Fitting a nanobody to a charged helical surface of an ArsR family regulator

The site on this ArsR family transcriptional regulator posed a problem of mixed chemistry. Its mostly helical surface sets leucines and isoleucines among acidic and basic side chains, so a binder must cover the nonpolar patches without burying a charge that has no partner. All structures and binding effects described here were computed, and none should be taken as an experimental finding.

The target sequence was: MPKISTEKKDKIKEQIIFYLYSIFPKQIFTSDIAKELARDEEFIKDLLRDLEKNELVVKIKKNPQGTEYIRRSRWRISNKAHEIYQRSQKKSFTSEDI

The starting nanobody, numbered sequentially along its chain, was: QVQLVESGGGLVQSGDSLRLSCTASGRILSFLTVGWYRQAPGKRRELVADITRDGSTTYADSVKGRFTISRDNTKDTVYLQMNSLKPEDTAVYYCNARHRVLSVDYWGKGTQVTVSS

A model of the two together, with the target as the first chain:
């Protein structure tokens, strides 16, 4: 198969971030992200690892009961990336300052 | 609303040095690619230098060897050290902070640098 360009990979990473932002703070499995984006799960997993390396997403290894999942990881947008992304989406707020 | 604040501009003589600073609150600059741009009257805004999160730098040919961009992530601050200033460096200097994947692009209001002969 031809190699996927860095530009195309960055676009798909943007889609992952947008989706995870929209459901924050919900954590979801790699397979659910892949299904949402209609992409191969192994490909999405590779992009998530790169996003994790760059601190844009966090991997959650434990279920809600605190037990570690052996085979599956959940993902969400990192708190810092969420804060930065949220600031870029807000409109200016006009208020009466005294 | 995010505010980038530039400082350190002024009026200097040819051959002098200046150091510009760009700040923001929180930890947002430490996550972003930060660049200095300049715009002289009647000219297009141009990239002067930028620095990535990991410290990789890019310089315009016109400033290589004279200007140095650096960052101090503990202070959430980016610097532009400008040495051997020339009248051609006269411009308003803008700080820019961006991230492709996060789709953010922030600008400061600019600081004037004027280099007299």
């Amino acid at each position: 198969m031809p190699k996927i360009s860095t530009e195309k990979k960055d676009k798909i990473k943007e889609q992952i971030i947008f989706y995870l932002y929209s459901i924050f703070p919900k954590q979801i499995f790699t397979s659910d992200i892949a299904k949402e984006l209609a992409r191969d799960e192994e490909f999405i997993k590779d992009l998530l690892r790169d996003l994790e390396k760059n601190e844009l997403v966090v991997k959650i290894k434990k279920n809600p009961q605190g037990t570690e999942y052996i085979r599956r990881s959940r993902w969400r947008i990192s708190n810092k990336a969420h804060e930065i992304y949220q600031r870029s989406q807000k409109k200016s707020f006009t208020s009466e300052d005294i | 609303q995010v505010q980038l604040v530039e400082s350190g501009g002024g009026l200097v003589q040819s051959g002098d040095s200046l150091r510009l600073s760009c700040t923001a609150s929180g930890r947002i600059l430490s996550f972003l690619t930060v660049g200095w741009y300049r715009q002289a009257p009647g000219k297009r805004r141009e990239l002067v230098a930028d620095i990535t999160r990991d410290g990789s730098t890019t310089y315009a040919d016109s400033v290589k060897g004279r200007f140095t961009i650096s960052r101090d992530n503990t202070k959430d601050t980016v610097y532009l050290q400008m040495n051997s200033l020339k009248p051609e460096d006269t411009a308003v200097y803008y700080c820019n902070a961006r991230h492709r994947v996060l789709s953010v692009d922030y600008w400061g209001k600019g600081t004037q640098v004027t280099v007299s002969s």

In the starting model, the binder's I28 and F31 in CDR1 and L102 and V104 in CDR3 gathered around target I84, while F31, H99, V101 and L102 covered target L56. The binder's R53 in CDR2 formed a salt bridge with target E55, and its R100 formed one with target D10.

F31H/R100Y was likely a setback for binding, so the starting design stayed. F31 had rested against target E55, L56, K80 and I84, and R100 had paired with target D10. The variant could not be placed reliably, perhaps because histidine was too polar for that patch or because tyrosine lacked the positive charge.

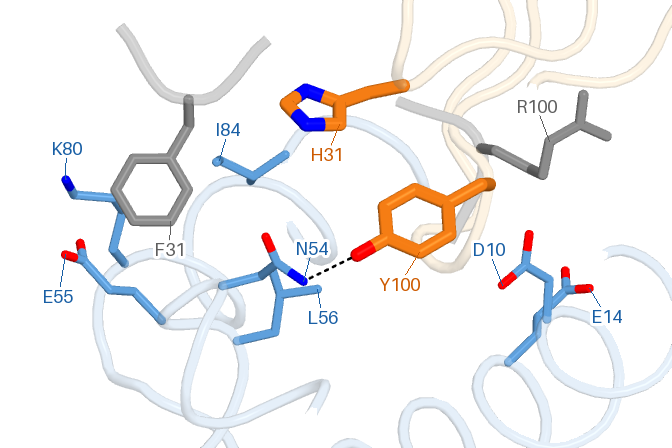
F31H and R100Y near target D10, E55, L56 and I84, with old side chains gray, new ones orange and target residues blue. Here and below, any dashes link polar atoms that lie close in one sampled model; a bond that most other predictions lack is treated as absent in the text.

In the V101I/S103R variant, predicted recognition of the target improved, making this the best design so far. Isoleucine kept valine's contacts with target K13 and L56 and also reached D10 and E14. R103 lay against target E14, which serine had only grazed, and the binder's S25 gained a hydrogen bond to target R87. Both longer CDR3 side chains probably filled space better, though their contributions could not be separated.

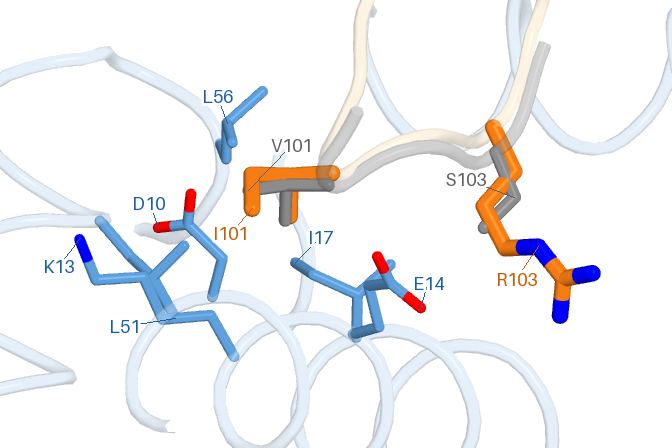
V101I and S103R beside target D10, K13, E14 and L56.

The predicted binding outcome for F31S/R103W, against that new best, was a large loss. No dependable complex emerged. Serine was presumably too small to cover target K80 and I84 as F31 had, while tryptophan put a bulky, neutral ring where arginine had met acidic target E14.

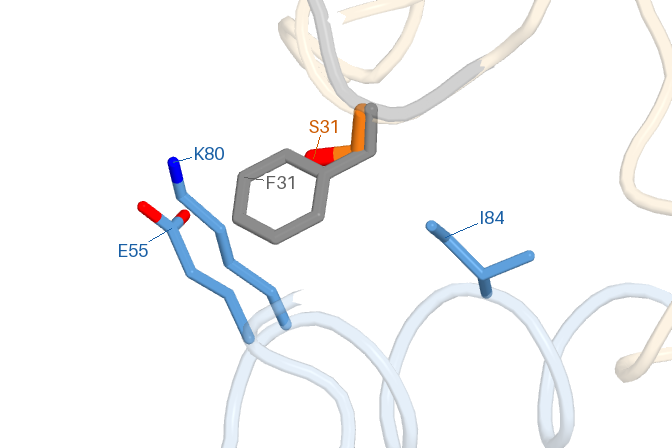
F31S with target E55, K80 and I84.

Next to the best design so far, I101V/R103G was predicted to bind far worse. It shortened both side chains touching target E14, and its placement became uncertain. Valine had been tolerated in the starting design, which casts suspicion on the flexible glycine or on the combination.

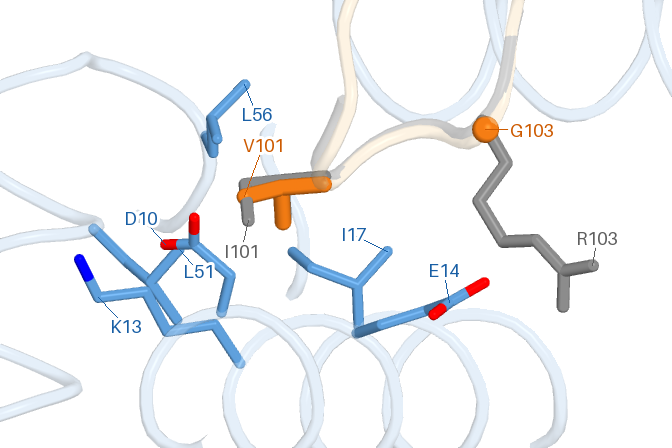
I101V and R103G near target D10, K13, E14 and L56.

G26L/R100H/Y106H was likely a major setback, with no trustworthy binding geometry. The backbone of G26 in CDR1 had hydrogen-bonded to target K80, R100 had paired with target D10, and Y106 in CDR3 had bonded to the target's I84 backbone and touched S88. Leucine may have strained the CDR1 turn, and a mostly neutral histidine would poorly mimic arginine.

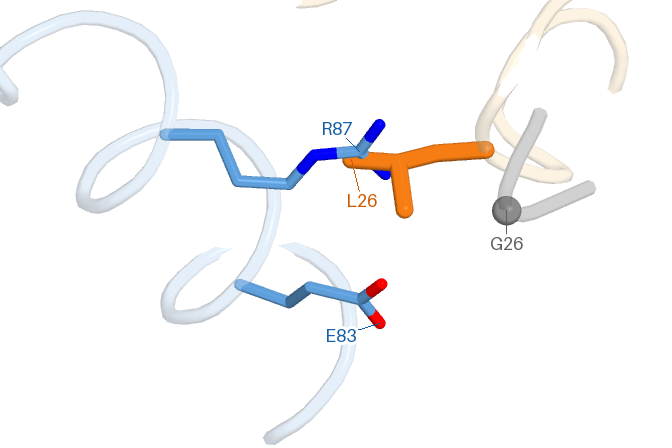
G26L near target E83 and R87, with the variant superimposed on the earlier design's pose.

With G26Q/H99Y/V104T, predicted recognition was far poorer than in the best design so far. The model settled on no clear arrangement. Besides again removing the glycine, this variant enlarged the ring that met target L56 and brought a hydroxyl to the nonpolar contact between V104 and target I84. Any of these could have been responsible.

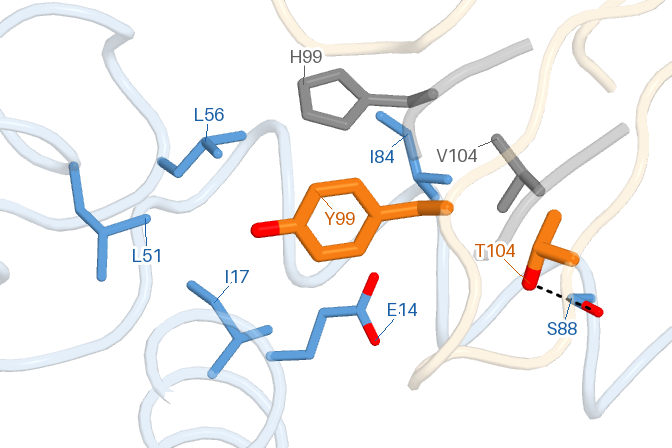
H99Y and V104T with target L56, I84 and S88.

For R27L/F31W/R53G, the computed outcome was a large loss in binding. R27 had only brushed target K80, but F31 had covered K80 and I84, and R53 had bonded to the target's N54 backbone and E55 side chain. With no reliable complex to inspect, crowding by tryptophan and loss of the CDR2 bonds both remained plausible.

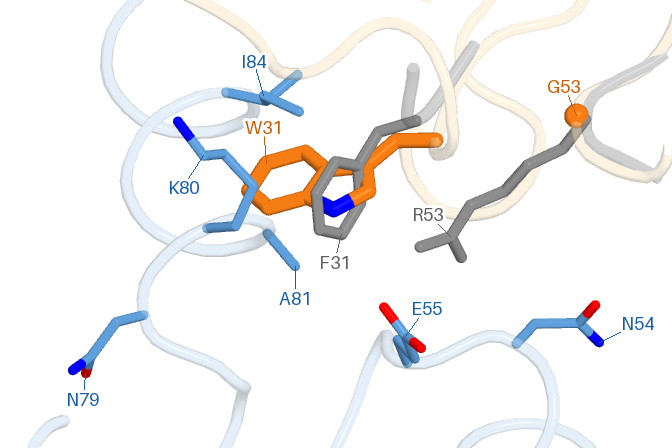
F31W and R53G near target N54, E55, K80 and I84, overlaid on the earlier design's pose.

L102F/R103P/Y106K was expected to bind much more weakly than the best design so far. Its position on the target was unresolved. L102 had nestled among target L56, A81 and I84, where a rigid ring might not fit. Proline would constrain CDR3 while giving up arginine's contact with target E14, and lysine removed the aromatic ring beside target S88.

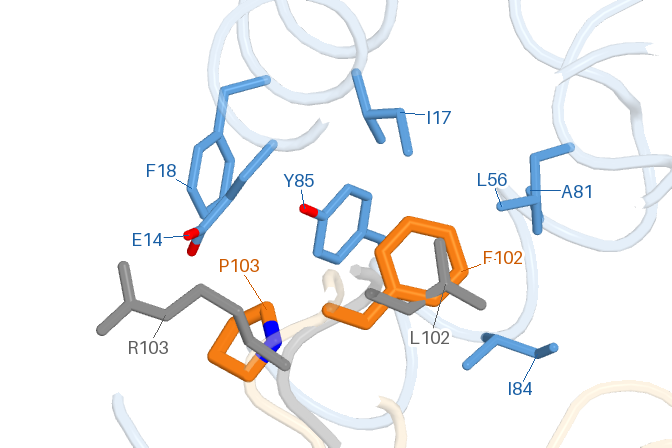
L102F and R103P among target E14, L56, A81 and I84.

F31V/H99S was likely a severe setback for binding, and it produced no credible complex. Both replacements traded a ring for a smaller side chain, probably uncovering target K80 and I84 at one position and target L56 at the other.

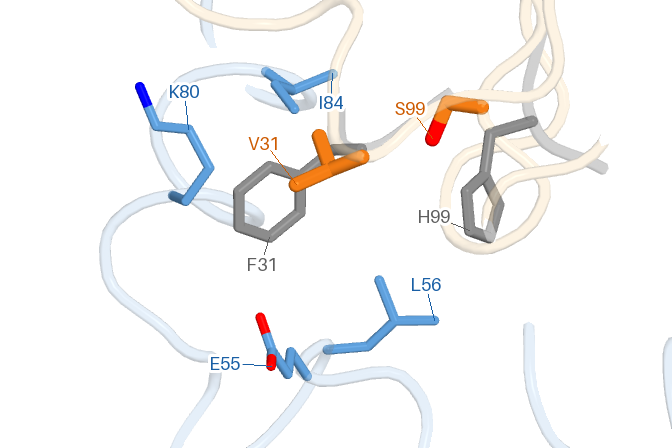
F31V and H99S near target L56, K80 and I84, superimposed on the earlier design's pose.

In the I28F/V104Y variant, modelled recognition fell far below that of the best design so far. Both original side chains had touched target I84, and V104 had also met target S88. Aromatic rings may have overcrowded this helix face, although the docking was too uncertain to show it.

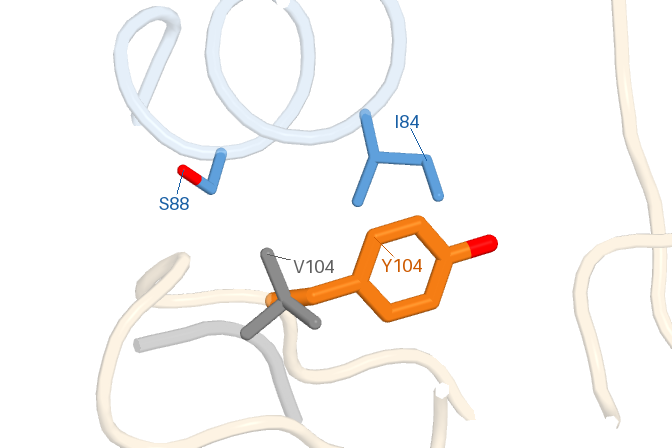
V104Y beside target I84 and S88.

The predicted outcome for F31Y/R100N was a loss in binding. Tyrosine preserved the contacts with target K80 and I84, while asparagine reduced the salt bridge with target D10 to a hydrogen bond. CDR3 also loosened, as H99 left target L56, I101 left target E14 and L102 left target A81. The missing charge was a plausible cause, but the added hydroxyl could not be excluded.

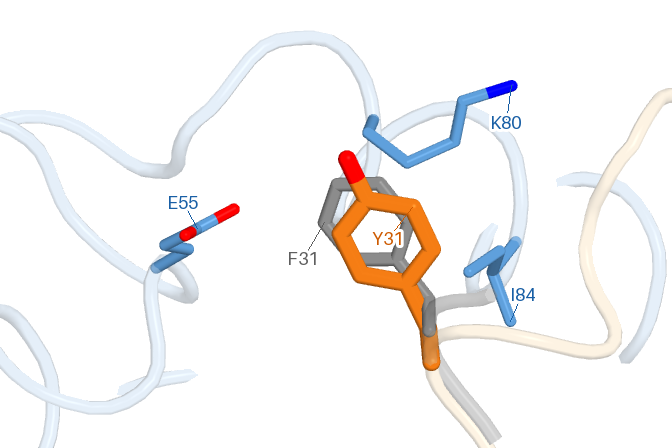
F31Y with target E55, K80 and I84.

Next to the best design so far, I28E/T33S was predicted to bind better, and it was carried forward. Glutamate still touched target I84 and added a salt bridge to target R87, apparently suiting the boundary between nonpolar and basic surface. Position 33 in CDR1 made no lasting contact before or after, though an indirect effect was possible. F31 regained target L56 and the L102 backbone bonded to target S88, while S25 lost target R87, I101 lost target D10 and V104 lost target I84.

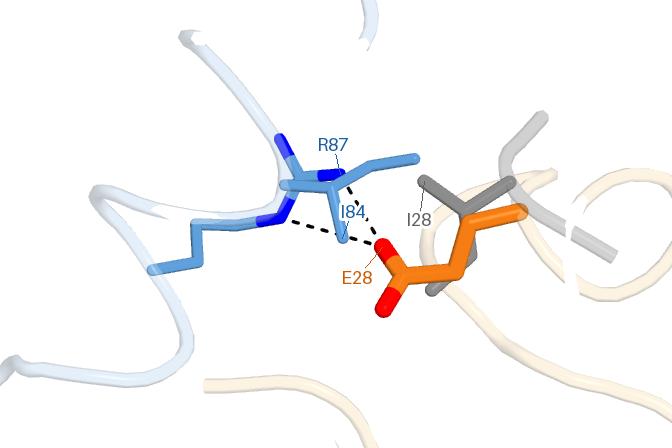
I28E beside target I84 and R87.

E28R/R53K/R103K was likely a large step back in binding, leaving no well-defined complex. Arginine at 28 replaced the attraction to target R87 with probable repulsion. The lysines kept their positive charge but lacked the flat guanidinium group, which may have helped R53 engage target N54 and E55 and R103 lie against target Y85, by then its partner.

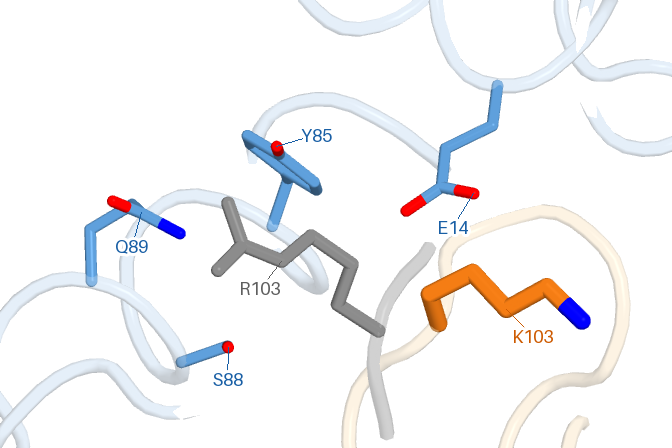
R103K near target E14, Y85, S88 and Q89.

With L29I/L32F/Y106Q, predicted recognition improved, and this became the best design so far. F32 in CDR1 reached target I84, where leucine had made no steady contact, plausibly extending the nonpolar cover. Position 29 stayed out of the interface, and glutamine gave up only the faint contacts that Y106 still had. The binder's Q1 gained a backbone hydrogen bond with target R87. The gain came even though R53 lost its bonds to the target's N54 backbone and E55, and E28 approached the like-charged target E83.

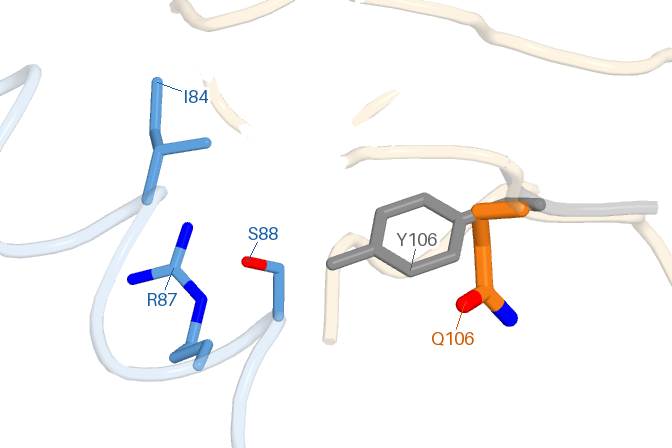
Y106Q near target I84, R87 and S88.

The computed binding outcome for S30K/H99I, against this new best, was a loss. K30 in CDR1 formed a salt bridge with target E55 where serine had had no partner, but I99 met target I84 in place of histidine's L56. E28 gained target K80, I101 gained target D10 and L102 gained target I17. These additions apparently did not repay the loss of the backbone bonds from Q1 to target R87 and L102 to target S88, or of R103's contact with target Y85.

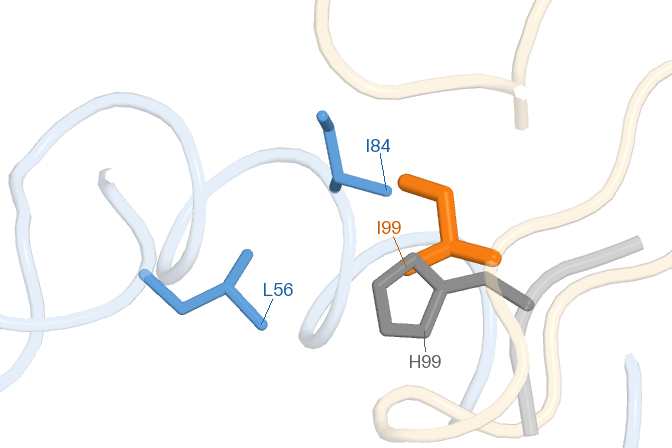
H99I with target L56 and I84.

G26P/L102T was predicted to bind far worse than the best design so far, and could not be positioned with any certainty. Proline would restrict the backbone that had bonded to target K80. Threonine, shorter and more polar than leucine, seemed ill suited to the patch of target L56, A81, I84 and Y85.

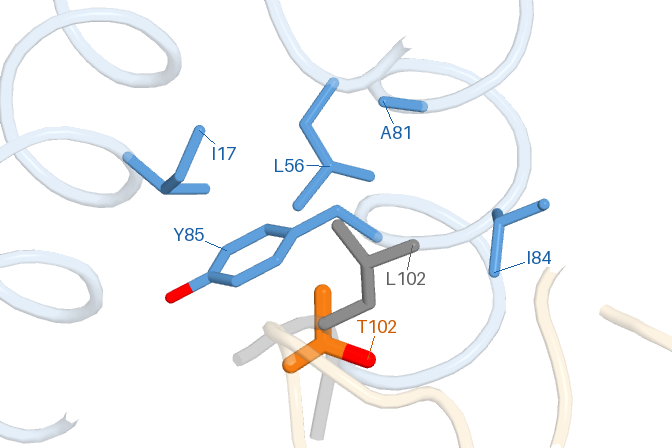
L102T among target L56, A81, I84 and Y85, overlaid on the earlier design's pose.

S30K/D54G/H99I was likely a setback for binding. Position 54 in the binder's CDR2 made no stable contact as aspartate or glycine. K30 again paired with target E55, I99 again moved to target I84, and the same backbone bonds disappeared, while L102 also left target L56. Adding the glycine thus did not rescue the S30K/H99I pair.

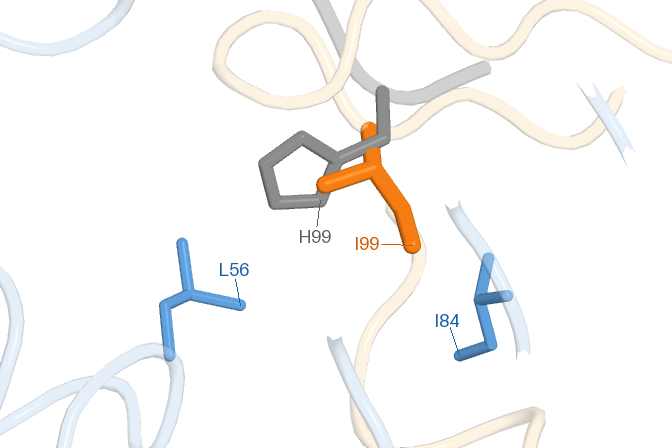
H99I in the S30K/D54G/H99I variant, beside target L56 and I84.

The best design overall carried I28E/L29I/L32F/T33S/V101I/S103R/Y106Q. It was predicted to bind far better than the starting design, with moderate confidence in the modelled interface.

Its sequence was: QVQLVESGGGLVQSGDSLRLSCTASGREISFFSVGWYRQAPGKRRELVADITRDGSTTYADSVKGRFTISRDNTKDTVYLQMNSLKPEDTAVYYCNARHRILRVDQWGKGTQVTVSS

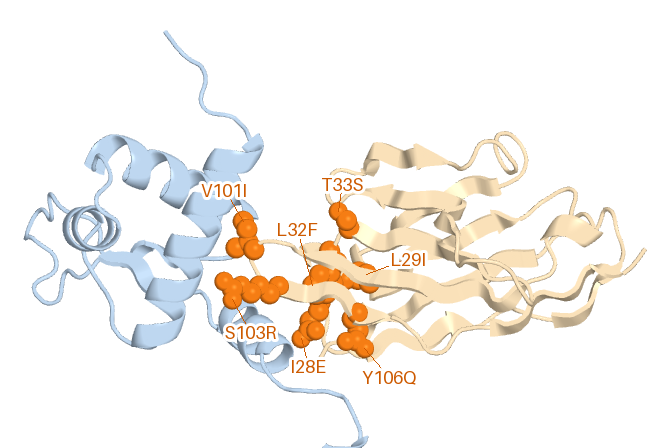
The whole final complex, with the target pale blue, the binder pale orange and side chains that differ from the start as orange spheres.

The predictions favored a binder that covered target L56 and I84 with well-fitted side chains: phenylalanine at 31 and 32, histidine at 99, isoleucine at 101 and leucine at 102. Around this core they favored an acid at 28 facing target R87, arginine at 100 near target D10 and E14, and arginine at 103 against target Y85. Glycine at 26 offered its backbone to target K80, and R53 ended with a hydrogen bond to target N54, while the tyrosine at 106 was dispensable.

The predictions argued against replacing G26, F31, H99 or L102, removing the charge at 100, or making 28 basic. A new salt bridge was also not enough when backbone bonds were lost elsewhere. Because every variant combined replacements, these preferences remain inferences about individual positions.